# A helical minibinder against an MD-2-related lipid-recognition protein

The binder covers a surface of strands and loops on an MD-2-related lipid-recognition domain-containing protein from Opisthorchiidae. One part is largely nonpolar, with a loop tryptophan beside valines, prolines and a phenylalanine. The other is a more polar loop carrying serines, a histidine and basic side chains. All structures and outcomes here are computed rather than measured, so every statement about binding is a prediction.

Target sequence: MRVHLSLLLVTTAFTFLSAMNVDYTLCAPGVPVVSVSVEPCSRLPCKLARGIRTTFRIQFEADDNISDLGRAELYSINWGVAVPFPMNKPEICESVLPKCPLEAGVLYTYTKSTSIPKSHSRMDTTLQWKLRNSAGETLLCVEYPVEIA

Starting binder, 92 residues: NEEKEYFDNKIEELKEMLKKLKGVDKEKREEFEKMLRDFEKMVEDLFENEEEFDDEFDKQYPPIMKFMFELLYEKIKEMLEEELEKEKKKKQ

The predicted pose of the binder on its target:
Amino acid sequence: MRVHLSLLLVTTAFTFLSAMNVDYTLCAPGVPVVSVSVEPCSRLPCKLARGIRTTFRIQFEADDNISDLGRAELYSINWGVAVPFPMNKPEICESVLPKCPLEAGVLYTYTKSTSIPKSHSRMDTTLQWKLRNSAGETLLCVEYPVEIA
Amino acid sequence: NEEKEYFDNKIEELKEMLKKLKGVDKEKREEFEKMLRDFEKMVEDLFENEEEFDDEFDKQYPPIMKFMFELLYEKIKEMLEEELEKEKKKKQ
Repeated sequence: MRVHLSLLLVTTAFTFLSAMNVDYTLCAPGVPVVSVSVEPCSRLPCKLARGIRTTFRIQFEADDNISDLGRAELYSINWGVAVPFPMNKPEICESVLPKCPLEAGVLYTYTKSTSIPKSHSRMDTTLQWKLRNSAGETLLCVEYPVEIA
Repeated sequence: NEEKEYFDNKIEELKEMLKKLKGVDKEKREEFEKMLRDFEKMVEDLFENEEEFDDEFDKQYPPIMKFMFELLYEKIKEMLEEELEKEKKKKQ
């Protein structure tokens, strides 16, 4: 009785999640924006999977006109119309490092992890982030194209 | 669903306006056609996928979008009216 022993090689594929800086545009005057990034994102425009958590980061420099931070807002821009996404805990100071209060000249990173609602259509669109101070004035506005999948 | 039918009728109105628009170039016509396909898909997905909403966060989105559908309709209508007016002036 001959037994042929075959070695079955099991290869495990390690998935690598990467963050990518996006090619953003400024949509309002405000504080200097240093970078905008999305994670996961492996190519531009970033492909955002509905119902899957995506981490958004915005680096900005506080200026001499320091004001208390207010709320962040996220929109999908469709044909010039800003369609809002709901956002849990929209207070910027809950998601910024270093911690509030702001100091002029310091570099801050706003970080928000959220998901595109499952009820959203799969489409190409433009995401817009607005960060506002407590008086409702725009501190920064950035936009960039994405693919919702 | 009467709400879906309401928005479907608005989309049909926009499609009819696009059919009347004879003089736009191929690229601009394709842009309008894409807008209408995307809008129609937004309406379809919102009303036909309601059973897939699995948390309170997702449940907030449909009322916002129904309000926004009125604004999206008005915007596309405005864009189409502008192009139709340009055609009317060219014939004069």

## 1. D45Y and M79L

The predicted annotation for D45Y with M79L is strongly affinity-reducing. Binder D45, in helix 2, hydrogen-bonds to target S121, while binder M79, in helix 3, only grazes target W79. The variant cannot be placed reliably on the target. A bulky tyrosine may fit poorly against the polar loop, but neither mutation is tested alone.

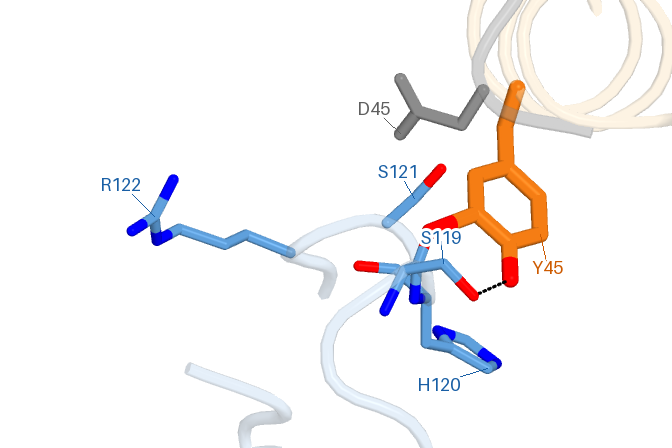
D45Y beside target S119, H120, S121 and R122, with the old side chain in gray, the new one in orange and target residues in blue. Throughout, dashed lines are the polar contacts of just the one model drawn; the text counts only contacts that most of the models share.

## 2. K75Q

In the modelled complex, the K75Q variant binds less favorably than the starting design. Binder K75, in helix 3, lies against target W79 and V81, and glutamine keeps both contacts. Elsewhere, binder Q60 leaves target P86, while contacts form with target N78 and R122. Lysine's longer hydrocarbon stem may cover the nonpolar patch better, though the contacts give no clear explanation.

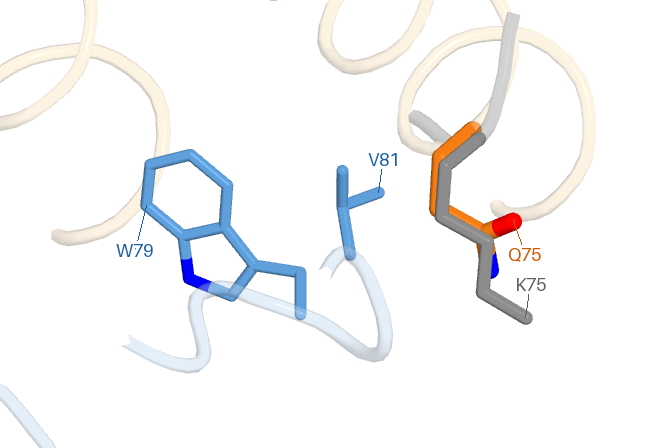
K75Q with target W79 and V81.

## 3. I64V

If the binder takes on I64V, the expected result is weaker binding. Both side chains reach from helix 3 to target P84, but valine is one carbon smaller. Binder K41 and D45 lose their hydrogen bonds to target S121, and binder L71 gains contact with target V81. These scattered changes suggest that trimming the side chain alters how the helices sit.

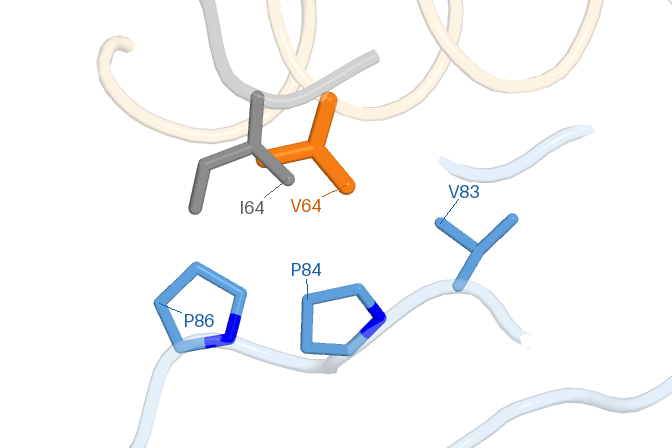
I64V with target V83, P84 and P86.

## 4. D38G and K75N

Judged against the starting design, the variant with D38G and K75N has a looser predicted hold. Binder D38 in helix 2 and K75 in helix 3 both rest against target W79, and the variant yields no dependable bound structure. Glycine removes a side chain and tends to destabilize helices, while asparagine has less reach than lysine. Either could be responsible.

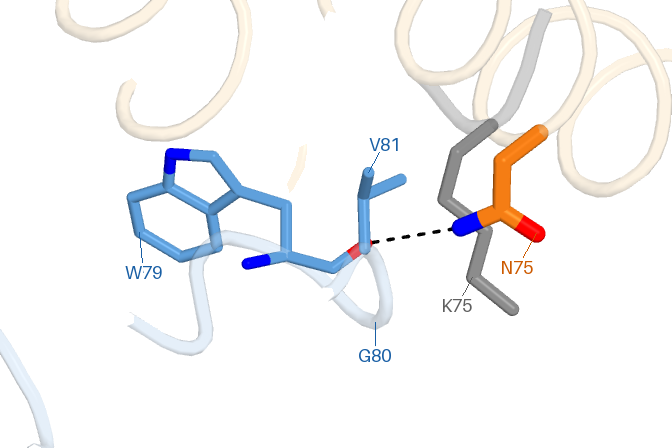
K75N with target W79, G80 and V81.

## 5. M35R and L72Q

In silico, affinity with M35R and L72Q is about on par with the starting design, which is retained. In helix 2, binder R35 keeps methionine's contact with target W79 and adds a hydrogen bond to its backbone. In helix 3, binder Q72 trades leucine's contacts with target W79 and V81 for a hydrogen bond to the backbone of target N78. Polar gains may offset the lost nonpolar packing.

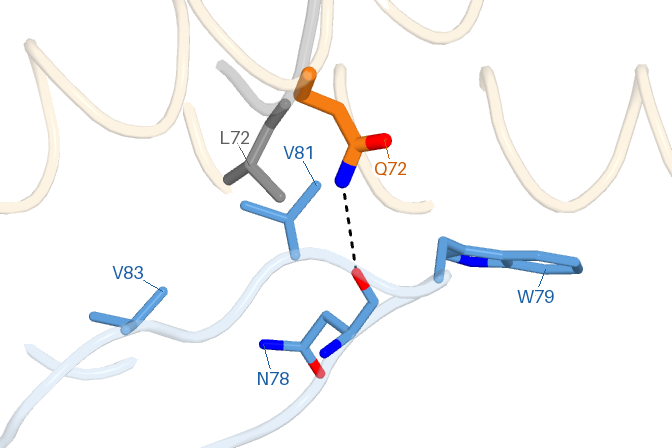
L72Q with target N78, W79, V81 and V83.

## 6. K41E

K41E is predicted to be affinity-reducing. Binder K41, in helix 2, hydrogen-bonds through its backbone to target S121, whereas glutamate makes no lasting contact. Nearby, binder D45 gives up its own bond to that serine and engages target R50 and R122. Since the original bond at position 41 uses the backbone, the charge reversal may act indirectly.

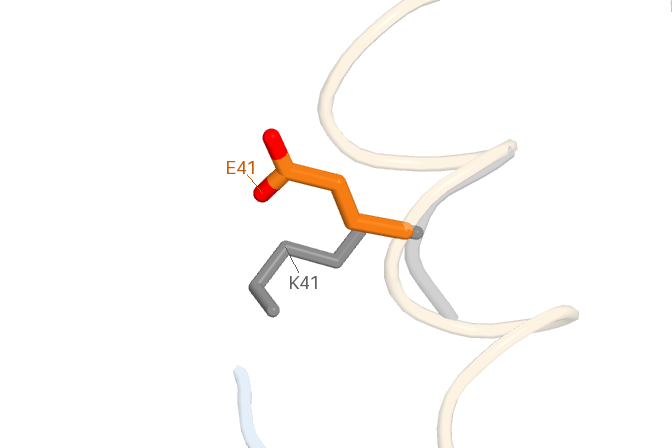
K41E, with the old binder laid onto the new pose and no target residue near enough to draw.

## 7. K41T

The modelled K41T variant binds less favorably than the starting design. Threonine has no stable target partner, and the hydrogen bonds from binder positions 41 and 45 to target S121 disappear again. Binder F39 and I64 also lose target W79 and P84, respectively. Threonine is uncharged, so added negative charge cannot be the whole problem at this position.

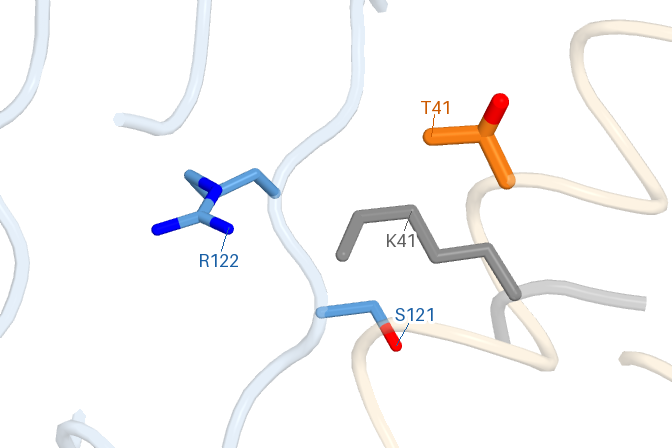
K41T with target S121 and R122.

## 8. K41A

Giving the binder K41A is expected to weaken binding. The same hydrogen bonds to target S121 are lost, and binder D45 forms a salt bridge with target R122. Alanine suits helices, so poor helix formation is an unlikely common cause. With acidic, polar and small replacements all faring worse, lysine's length or positive charge seems useful, though the contacts do not show how.

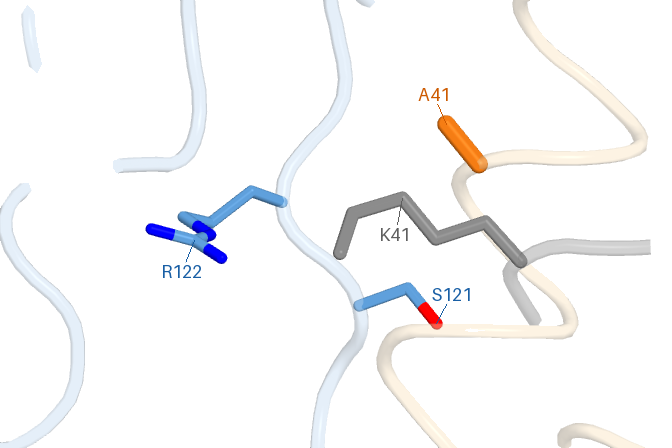
K41A with target S121 and R122.

## 9. Y61M

Compared with the starting design, the Y61M variant's predicted hold is firmer, making it the best design so far. Binder Y61, in helix 3, touches target F85, P117, S119 and H120. Methionine keeps these partners except for exchanging target F85 for P86, and its flexible chain may fit between the loops more easily than a rigid ring.

Binder D45 now engages target R50 and R122, and binder K41 and D45 lose their hydrogen bonds to target S121. Similar shifts accompany the K41 mutations, so this rearrangement alone probably explains neither their losses nor this gain.

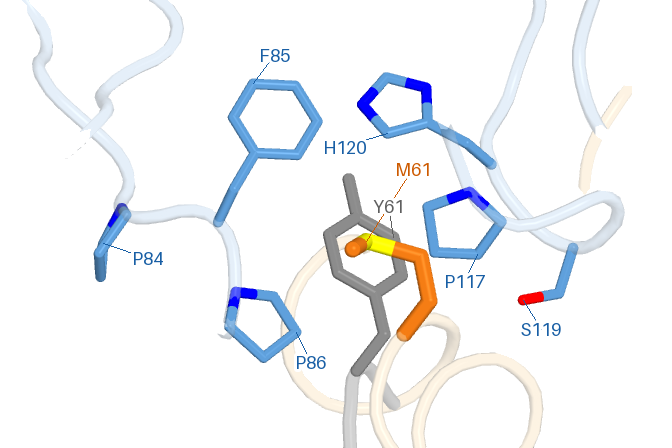
Y61M with target P84, F85, P86, P117, S119 and H120.

## 10. F39L and Q60E

With F39L and Q60E, computed affinity declines relative to the Y61M design. Binder F39, in helix 2, meets target W79, but leucine has no consistent contact. Binder position 60, in helix 3, only skims target P86 as either residue, and binder D45 loses its salt bridge to target R50. Losing the aromatic contact is a plausible cause, but it cannot be separated from the added charge.

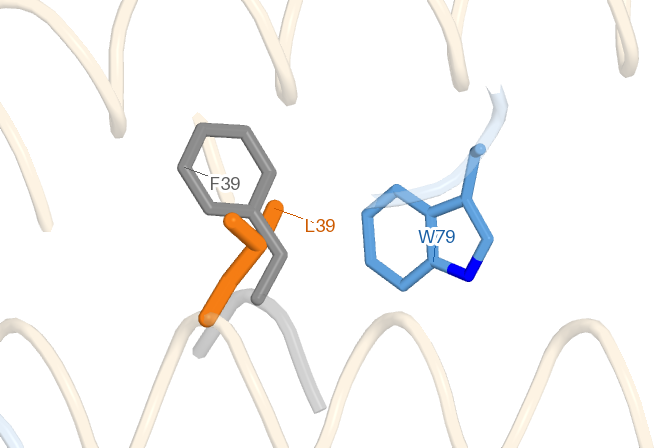
F39L with target W79.

## 11. F57D and P63E

The pair F57D and P63E is predicted to be affinity-enhancing, and both join Y61M in the best design so far. In helix 3, binder F57 lies against target P86 and N88, whereas aspartate only brushes target P117 and S119. Binder position 63 has no persistent contact before or after, and binder M61 loses target P86.

The contacts do not explain the gain. Replacing proline could regularize the helix, and negative charge could suit the target's basic loop, but neither mutation can be credited individually.

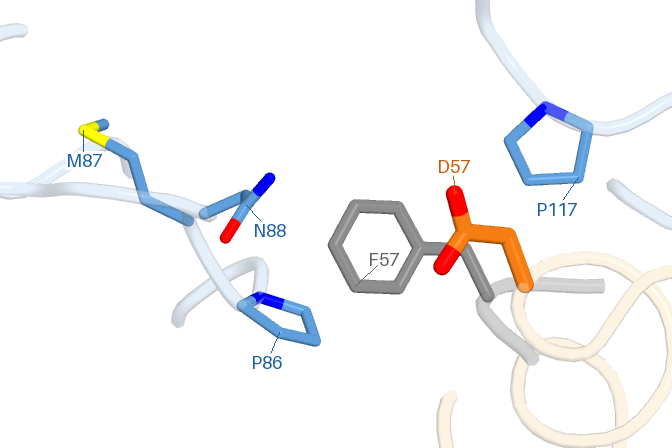
F57D with target P86, M87, N88 and P117.

## 12. D58K

In the modelled complex, the D58K variant binds far less favorably than the best design so far. Binder D58, early in helix 3, nestles against target P117 and S119. It hydrogen-bonds to the backbone of target K118 and S119 and to that serine's side chain. With lysine, no trustworthy binding arrangement emerges. A short carboxylate can accept hydrogen bonds from backbone amides, which lysine's side chain cannot, and target K118 may also repel the new charge.

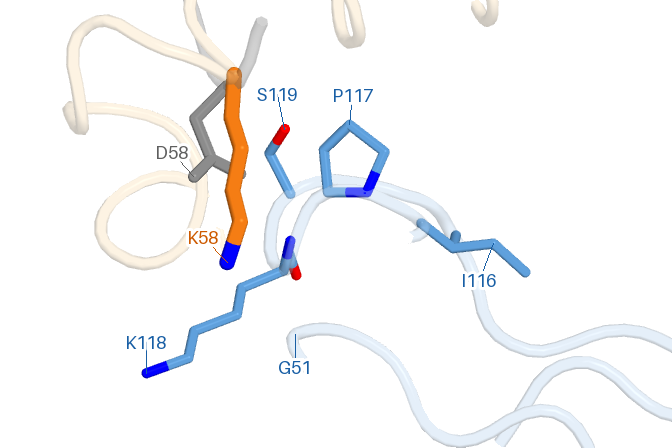
D58K, laid onto the earlier design's pose, with target G51, I116, P117, K118 and S119.

## 13. F67Q

If the binder takes on F67Q, essentially no change in binding is expected, and the mutation is not carried forward. Binder F67, in helix 3, makes only glancing contact with target V83, and glutamine makes none that persists. The ring appears to contribute little at this edge of the interface.

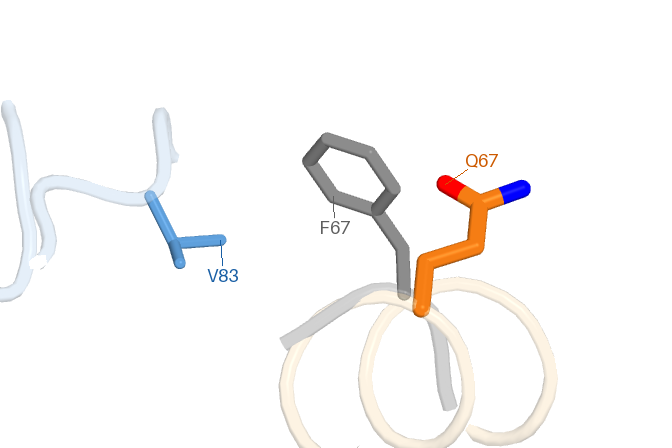
F67Q with target V83.

## 14. I76K

Judged against the best design so far, the I76K variant's predicted hold is much looser. Binder I76, in helix 3, presses against target W79, and the lysine variant cannot be positioned with confidence. A branched hydrocarbon suits the tryptophan ring, whereas lysine probably brings a charge into a spot where shedding water is costly.

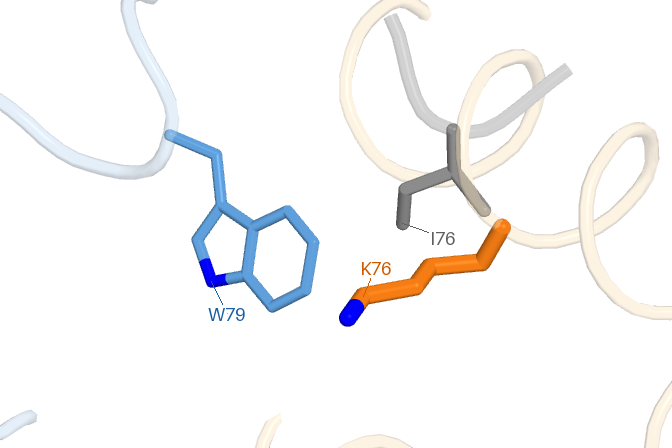
I76K with target W79.

## 15. L46K and F69Y

In silico, L46K with F69Y lowers affinity relative to the best design so far. Binder L46, in helix 2, lightly touches target S119 and S121, and lysine retains only the latter. In helix 3, binder Y69 turns phenylalanine's faint contact with target S121 into a hydrogen bond. However, binder D45 loses its salt bridge to target R50, and binder D58 its bond to the backbone of target K118. These losses may outweigh the new bond, though which mutation causes them is unresolved.

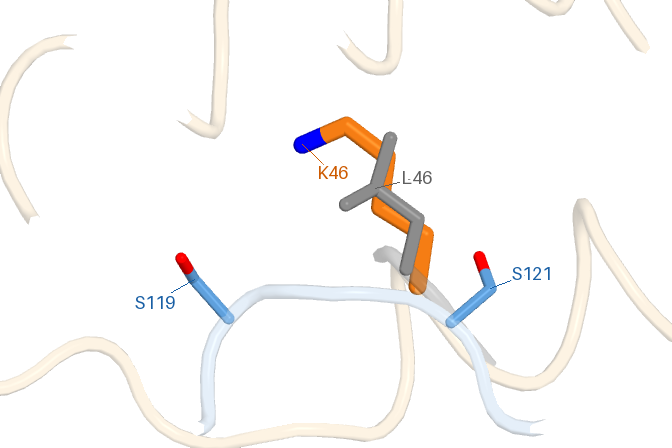
L46K with target S119 and S121.

## 16. P62A

The predicted annotation for P62A is affinity-enhancing, and the mutation is kept. Binder P62, in helix 3, sits against target S119, which alanine hardly reaches, and binder D58 loses contact with target P117. Added contact therefore does not account for the gain. Alanine restores the backbone amide hydrogen that proline lacks, which may steady the helix beside the polar loop.

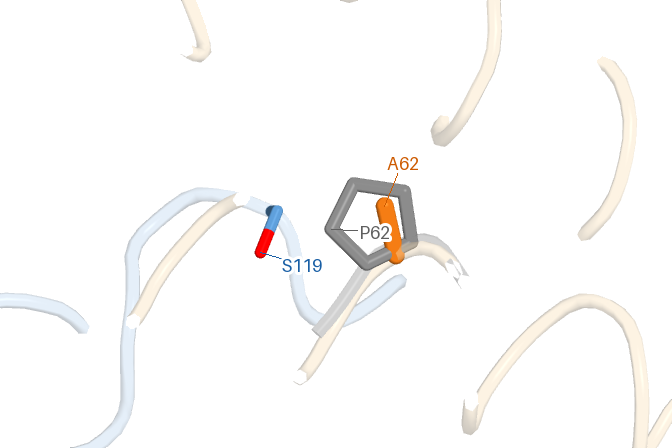
P62A with target S119.

## The resulting design

The best design overall carries F57D, Y61M, P62A and P63E, all early in helix 3. It is predicted to bind far better than the starting design, and its interface is modelled with confidence.

Final sequence: NEEKEYFDNKIEELKEMLKKLKGVDKEKREEFEKMLRDFEKMVEDLFENEEEFDDEDDKQMAEIMKFMFELLYEKIKEMLEEELEKEKKKKQ

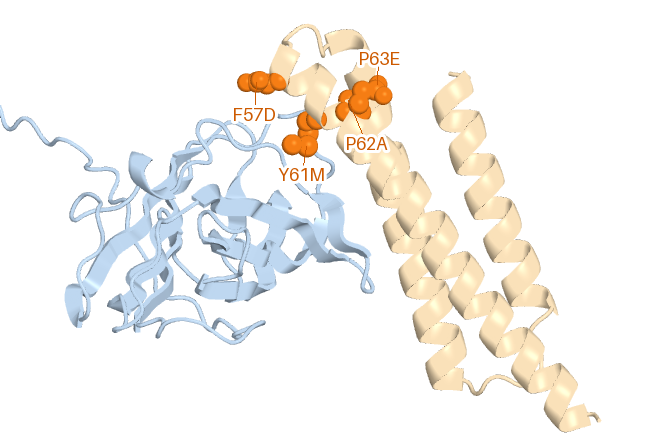
The whole final complex, with the target in pale blue, the binder in pale orange and side chains that differ from the start as orange spheres.

## What this target wants from a binder

At the polar loop, the predictions favor short acidic side chains. Binder D58 hydrogen-bonds to target K118 and S119, and binder D45 forms salt bridges with target R50 and R122. Methionine is preferred to tyrosine at binder position 61, against target P117, S119 and H120. Alanine is preferred to proline at binder position 62, and binder D57 and E63 are favored as a pair.

Across the nonpolar patch, the predictions favor hydrocarbon cover. Binder M35, L72 and I76 gather around target W79, binder L71 and K75 meet target V81, and binder I64 and M68 together cover target V83, F85 and P86. Binder position 67 is peripheral and tolerates glutamine.

The clearest single changes to avoid are lysine at binder positions 58 and 76. The predictions also disfavor shortening binder I64, replacing binder K41 or K75, and gaining a hydrogen bond at the expense of the polar contacts made by binder D45 and D58.